The starting design is a 112-residue nanobody modelled against an ArnR1-like winged helix-turn-helix domain-containing protein from Archaeoglobales.

Target sequence: MPRKKEGLFDYLDEANVWILKNLKNKKLIYTELMKNSLVSSGAFSTRINQLINLRLVKVEYDQEKRRPFYSLTDTGKRILELLEEIERVHRKVGLGEYRELKEMEKDLKDIM

Starting nanobody: EVQLVESGGGLVQAGGSLRLSCVASGITIGNGAMAWYRQPPGNERDWVATILGDYKLSADSVKGRFTVSRDNAKNTLYLQMNSLEPEDTATYYCWDEDRQIWGQGTLVTVSS

Structure prediction before any mutation:
Amino acid sequence: MPRKKEGLFDYLDEANVWILKNLKNKKLIYTELMKNSLVSSGAFSTRINQLINLRLVKVEYDQEKRRPFYSLTDTGKRILELLEEIERVHRKVGLGEYRELKEMEKDLKDIM
Amino acid sequence: EVQLVESGGGLVQAGGSLRLSCVASGITIGNGAMAWYRQPPGNERDWVATILGDYKLSADSVKGRFTVSRDNAKNTLYLQMNSLEPEDTATYYCWDEDRQIWGQGTLVTVSS
Repeated sequence: MPRKKEGLFDYLDEANVWILKNLKNKKLIYTELMKNSLVSSGAFSTRINQLINLRLVKVEYDQEKRRPFYSLTDTGKRILELLEEIERVHRKVGLGEYRELKEMEKDLKDIM
Repeated sequence: EVQLVESGGGLVQAGGSLRLSCVASGITIGNGAMAWYRQPPGNERDWVATILGDYKLSADSVKGRFTVSRDNAKNTLYLQMNSLEPEDTATYYCWDEDRQIWGQGTLVTVSS
């Protein structure tokens, strides 16, 4: 049997993080969120359920539209901010390598 | 042909109970997102309850009285309605969120 999923990081794969990103500063109906996801409709329902159970996504009734809307909880907003910071730190390392390679390329051109 | 067919509606006295069924054919409902909506006479269609995998949520107006469930062996979505009130009078519709398919509806009339 596969290892039992117990922690937050078991659920923070690319597809689930993309769902969180799509809800940044907005609320969406199920269909809108599903259509912008990285996965099939069947996989989407499982993933949104995971995020709701983790209390990162909430569902609230919108009285004007007469249907439920999906949005980030306060915890979901903070987790997404931290994930974005992790990504920024990693890009900085990648940008450093790119700069170094560009400087090496320039030096080679100057010798030749 | 993909169809959702509701049944179980009828006339019931206030305080009574009904169970609505929605049988799917041409598709397997599985763990997908399914919902019940209702349209009271002369009003717009309004959300009642949603099931996502094992996660269930319902509108505040029916919370504690109505329960959505499904039986995958029968490919059927249910709405158990208890403590019915005259304000629950409506045509009840099954909705497949993933495929965006409506059933034809079943009428529930609650008399005082």

Numbering runs sequentially along each chain and follows no antibody scheme. The nanobody's CDR loops sit mainly on the target's helices. Its A33, L52, E97 and D98 surround target Y30, while Y55 rests on target I52 and Q100 reaches target T31 and K35. The framework meets the target's strands, where binder E44 and D46 form salt bridges with R66, Y37 lies against R67, and W47 covers Y61 and P68.

All the structures here, and every gain, loss or tie, are computed rather than measured. Each design is made from the current lead, initially the starting nanobody, and compared with it.

Q: What happens with T to V at position 50, L to I at 52 and E to L at 97?

A: Predicted binding is much weaker, with no reliable bound structure. Beforehand, T50 grazes target P68 and Y70, L52 sits against Y30, I48 and Y70, and E97 leans on Y30. The loss cannot be assigned to any one change.

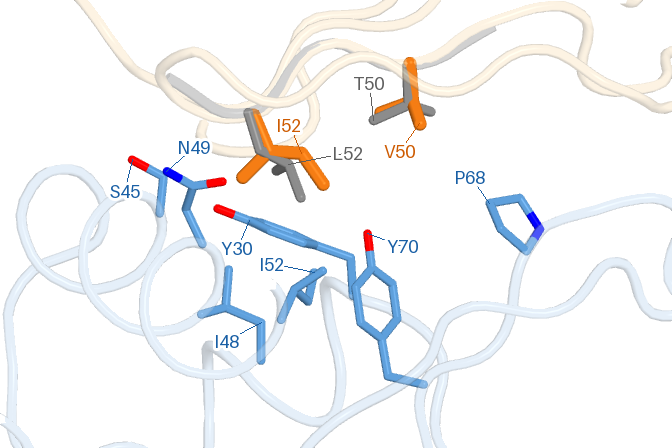
L to I at 52 and T to V at 50, overlaid on the earlier pose near target Y30, I48, P68 and Y70, with old side chains gray, new ones orange and target residues blue. Throughout, dashed lines are the polar contacts of just the one model drawn; only those that persist from model to model count as bonds in the text.

Q: How about A to S at position 33, T to W at 50 and Y to L at 55?

A: This set is predicted to diminish binding sharply. A33 normally touches target Y30 and Y55 touches target I52, but the new design cannot be placed with confidence. Tryptophan may be too bulky for threonine's spot, though its effect is not isolated.

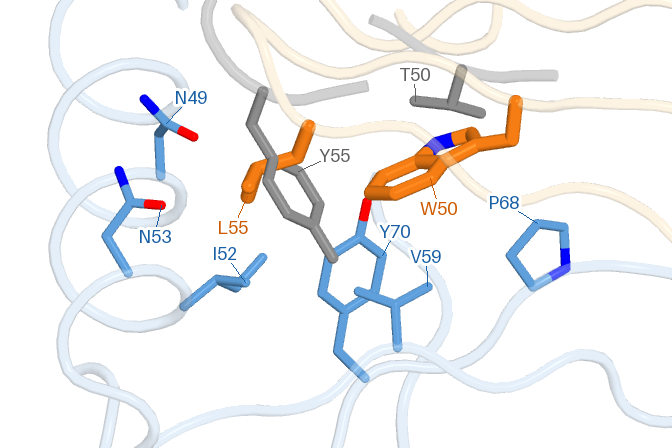
T to W at 50 and Y to L at 55, with target I52, V59, P68 and Y70.

Q: What does A to T at position 33 do alone?

A: Predicted binding is reduced. This CDR1 residue stays against target Y30 and even adds a hydrogen bond to it. A branched side chain may fit poorly beside the ring, costing more than the bond returns.

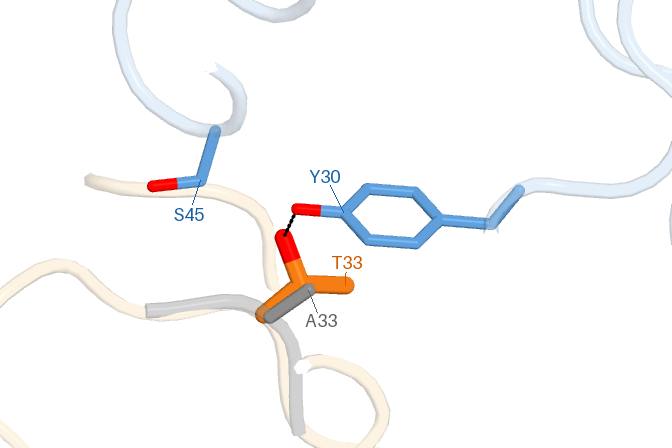
A to T at 33, beside target Y30 and S45.

Q: And A to I at position 33?

A: The change is predicted to be strongly deleterious, leaving no dependable pose. Isoleucine is branched like threonine and larger still, which suggests that alanine's space beside target Y30 takes only a small residue.

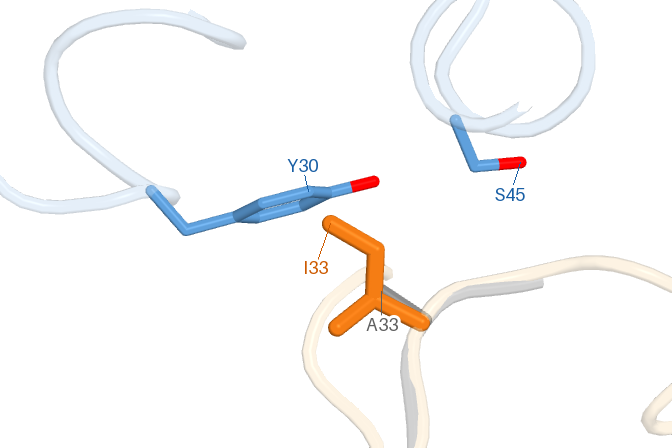
A to I at 33, overlaid on the earlier pose beside target Y30 and S45.

Q: What follows from G to D at position 32, Y to D at 55 and D to S at 98?

A: Predicted binding falls steeply, and no convincing complex emerges. In the current lead, G32 skims target S45, Y55 covers target I52, and D98 hydrogen bonds to Y30 while touching M34 and S41. Placing a charge by the nonpolar target I52 is one plausible cause.

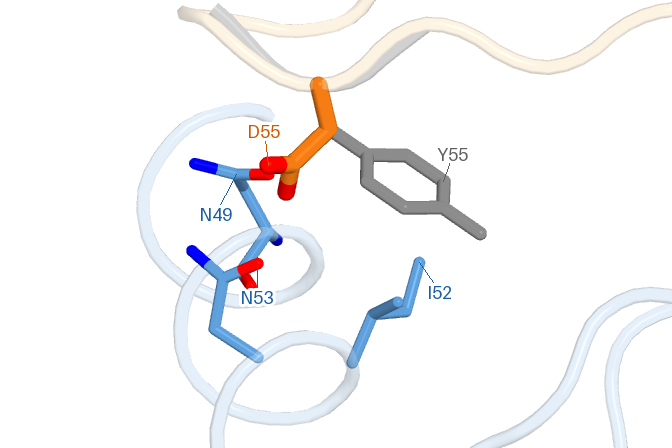
Y to D at 55, overlaid on the earlier pose near target N49, I52 and N53.

Q: How does D to L at position 54 fare?

A: Predicted binding is weaker. D54, in CDR2, has no consistent target partner, and leucine only brushes target N49. Elsewhere, backbone hydrogen bonds from binder N31 to target S45 and binder W47 to target R66 disappear, so the nanobody may be seated differently.

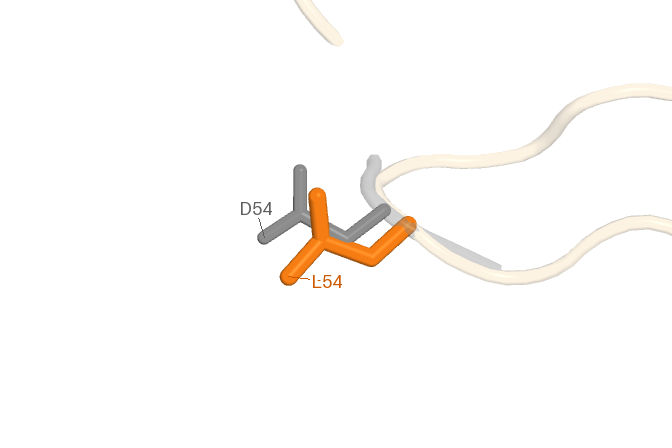
D to L at 54, with no target residue near enough to draw.

Q: What about G to A at position 32, Y to Q at 55 and D to E at 98?

A: Together they are predicted to be neutral and are not kept. A32 still skims target S45, while Q55 stays on target I52 and hydrogen bonds to N53. E98 gives up target Y30 but hydrogen bonds to S41, and binder L52 picks up target S45. Gains and losses may cancel.

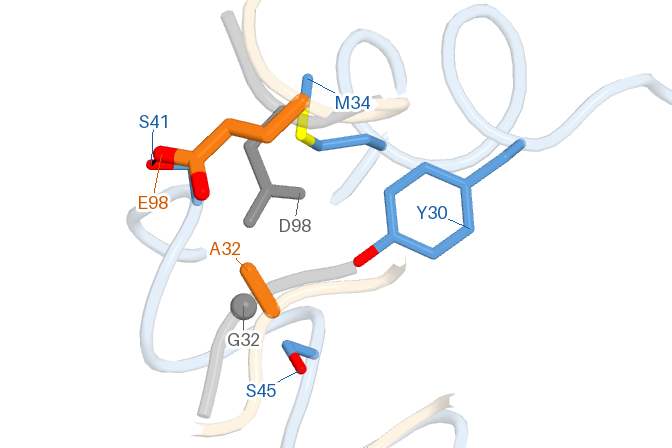
D to E at 98 and G to A at 32, with target Y30, M34, S41 and S45.

Q: What is the effect of Y to E at position 55?

A: Predicted binding is greatly reduced, and the pose becomes uncertain. Glutamine, similar in shape but uncharged, is tolerated in the previous combination. That points to negative charge beside target I52 as the likely problem, since a carboxylate is costly to remove from water.

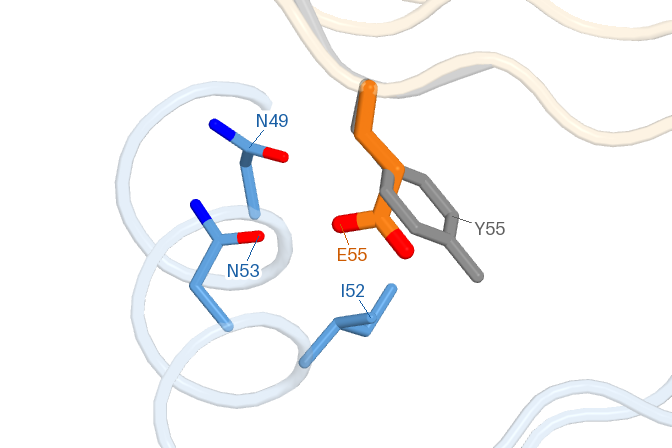
Y to E at 55, overlaid on the earlier pose near target N49, I52 and N53.

Q: And Y to P at position 55?

A: Predicted binding is about the same, so tyrosine stays. Proline rests on target N49 instead of I52, and the backbone of binder L52 gains a hydrogen bond to N49. The aromatic ring appears dispensable.

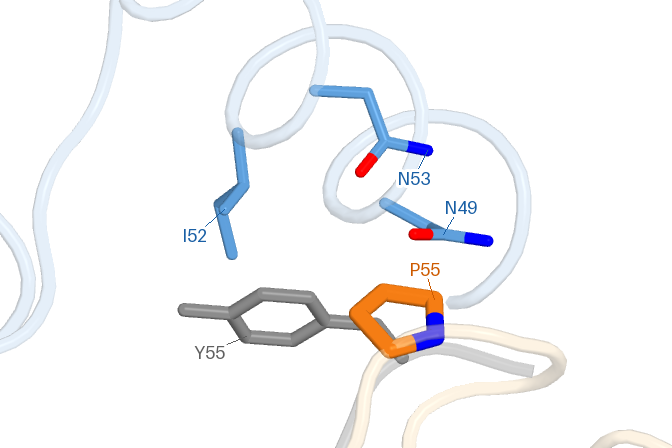
Y to P at 55, with target N49, I52 and N53.

Q: What comes of D to T at position 54?

A: It is predicted to be neutral and is set aside. Neither residue holds a lasting target contact. Given the leucine result, a small polar side chain may suit this part of the loop.

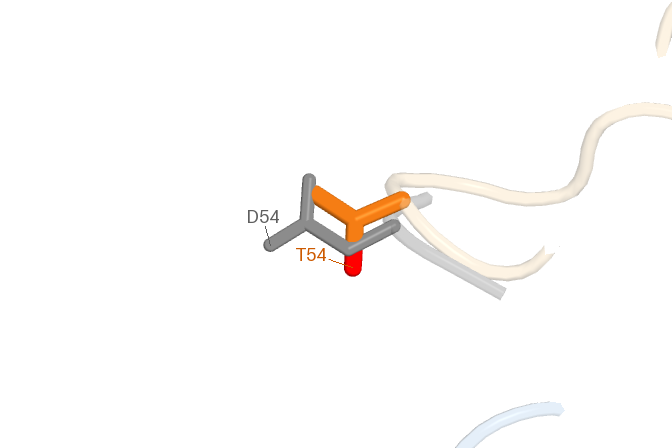
D to T at 54, with no target residue within drawing range.

Q: What happens with L to D at position 52?

A: This is predicted to diminish binding severely, with no trustworthy pose. Leucine nestles among target Y30, I48 and Y70. Aspartate would bring a charge into that largely hydrophobic patch and probably fill it less well.

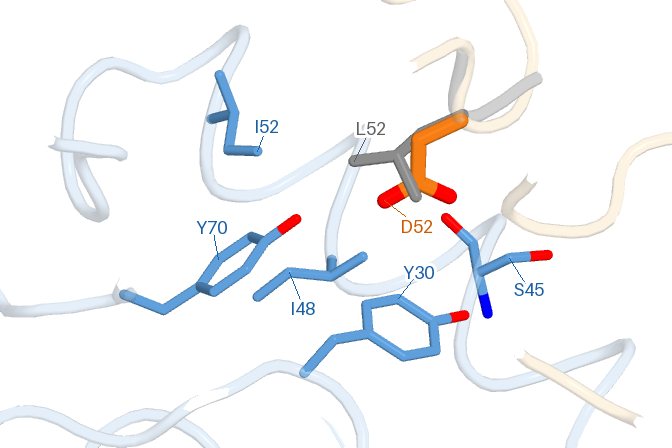
L to D at 52, overlaid on the earlier pose among target Y30, I48 and Y70.

Q: How about Q to E at position 100?

A: Predicted binding is improved, and this design becomes the current lead. The CDR3 residue keeps its packing and hydrogen bond with target T31, while its hydrogen bond to K35 becomes a salt bridge. Pairing opposite charges may help, though the new contact does not prove the cause.

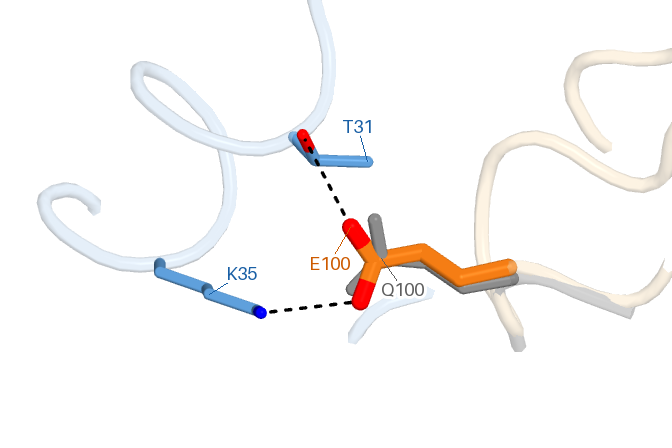
Q to E at 100, with target T31 and K35.

Q: What does L to T at position 52 do?

A: Predicted binding is far weaker. In the current lead, leucine lies against target Y30, S45 and I48, and threonine trades that for a hydrogen bond to Y70. Binder Y55 gains target V59, but framework Y37 loses target R67, and D46 loses its hydrogen bond to Y61 and packing on R66. A polar bond seems a poor substitute for hydrophobic bulk here.

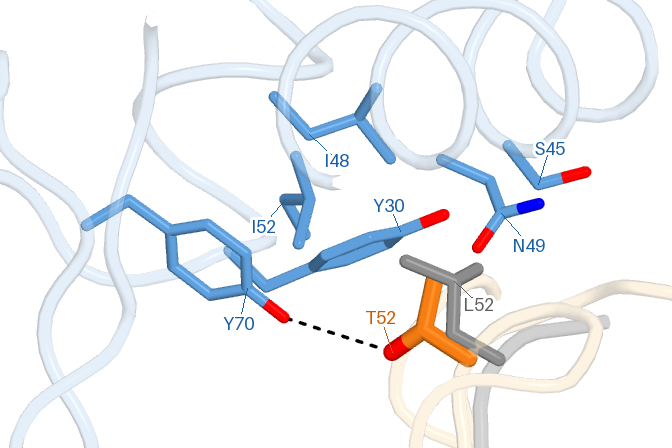
L to T at 52, with target Y30, S45, I48 and Y70.

Q: What about E to I at position 97?

A: The change is predicted to be highly deleterious, and the nanobody finds no clear placement. In the current lead, E97 touches target Y30 and forms a salt bridge with R67. Isoleucine cannot pair with arginine, and its branched, nonpolar side chain may fit badly.

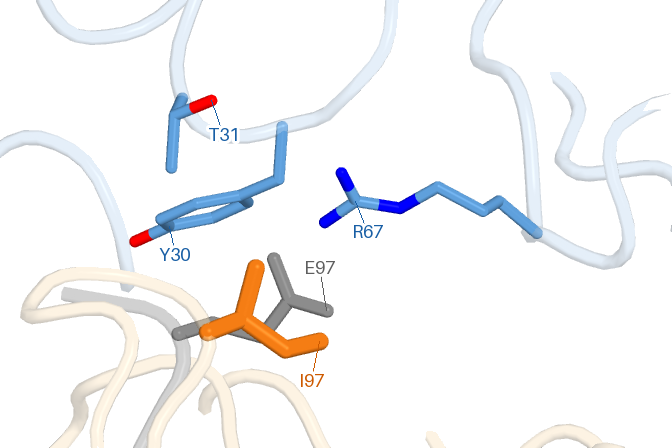
E to I at 97, with target Y30, T31 and R67.

Q: How does L to I at position 52 fare by itself?

A: It is predicted to boost binding and joins E100 in the current lead. Isoleucine retains target Y30, S45 and I48 and adds Y70, while binder Y55 gains target V59. Its shape probably fills the patch better. The first design also has this change, so its loss likely involves V50, L97 or both.

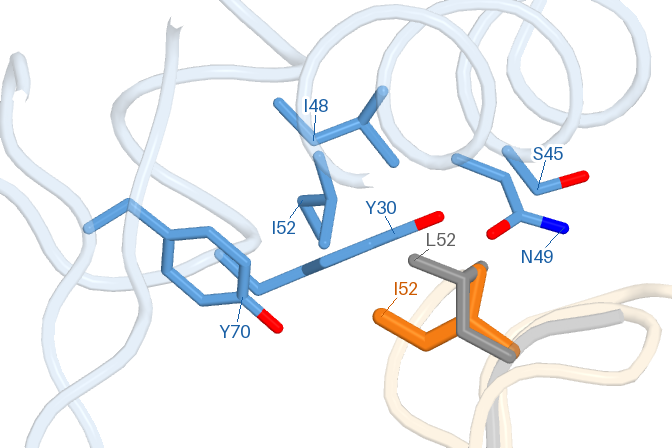
L to I at 52, with target Y30, S45, I48 and Y70.

Q: What follows from A to S at position 33, D to T at 54 and D to N at 98?

A: Predicted binding is essentially unchanged, and the current lead stands. S33 stays on target Y30, and T54, like the aspartate it replaces, only brushes N49. N98 preserves D98's contacts and adds hydrogen bonds to target S45 and the S41 backbone, while binder Y55 loses target V59. The extra bonds bring no clear net gain.

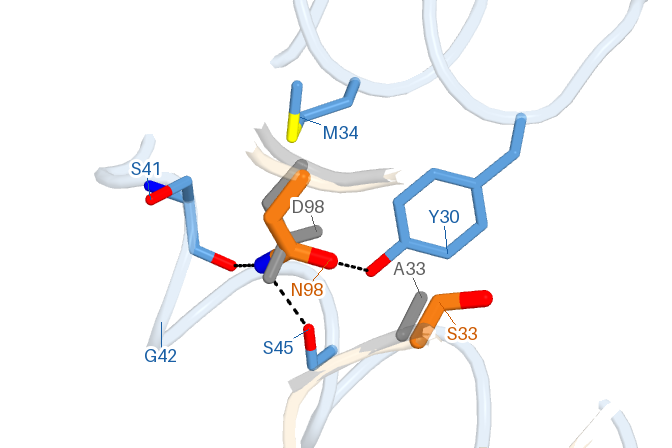
D to N at 98 and A to S at 33, with target Y30, M34, S41 and S45.

Q: And A to S at position 33, Y to V at 55 and D to N at 98?

A: Predicted binding is stronger, and all three changes enter the current lead. S33 and N98 make the same contacts as in the previous design, with asparagine able to donate hydrogen bonds where aspartate only accepts. V55 keeps target I52 but not V59, and binder D54 now hydrogen bonds to target N49 and N53.

Meanwhile, binder E97 loses its salt bridge to R67, suggesting that this bridge is not essential, and E100 loses its hydrogen bond to T31. The smaller valine may let D54 approach the helix, but no change is tested alone.

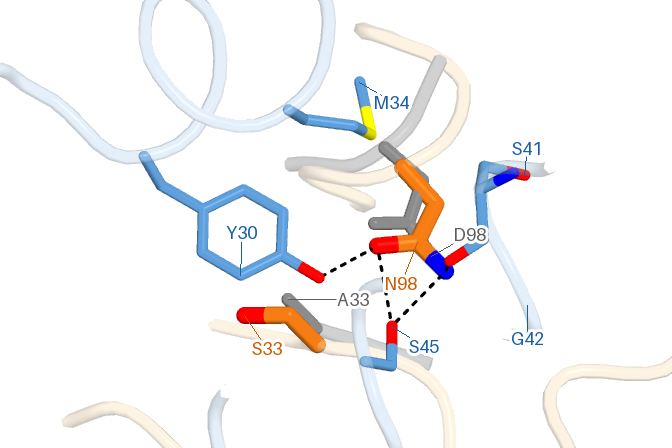
D to N at 98 and A to S at 33, near target Y30, M34, S41 and S45.

Q: What is the effect of E to T at position 100?

A: Predicted binding holds roughly level, so glutamate stays. Threonine loses the salt bridge to target K35 and only grazes T31. The contacts do not explain this tie, which cautions against crediting glutamate's earlier gain to charge alone.

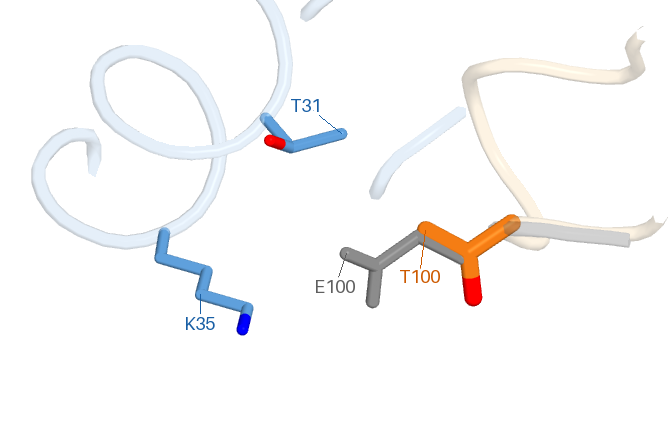
E to T at 100, with target T31 and K35.

The best design overall carries S33, I52, V55, N98 and E100. Its predicted binding is much stronger than the starting nanobody's, and its interface is modelled with confidence.

Final nanobody: EVQLVESGGGLVQAGGSLRLSCVASGITIGNGSMAWYRQPPGNERDWVATIIGDVKLSADSVKGRFTVSRDNAKNTLYLQMNSLEPEDTATYYCWDENREIWGQGTLVTVSS

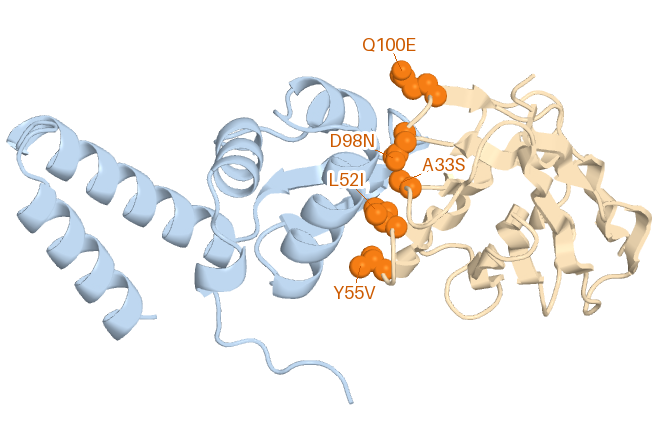
The final complex, with the target pale blue, the binder pale orange and side chains that differ from the start as orange spheres.

For this target, the predictions favor a hydrophobic residue at binder position 52, preferably isoleucine, against target Y30, I48 and Y70. Around Y30 they favor a small alanine or serine at 33, glutamate at 97 and a hydrogen-bonding residue such as asparagine at 98. Position 55 accepts varied uncharged side chains, with valine beside D54 in the best combination, and glutamate and threonine do about equally well at 100. Framework Y37, E44, D46 and W47 hold the target's strands through aromatic packing and salt bridges to R66.

The changes to avoid, by these predictions, are branched residues at 33, short polar or acidic ones at 52, leucine at 54, negative charge at 55 and aliphatic replacements at 97.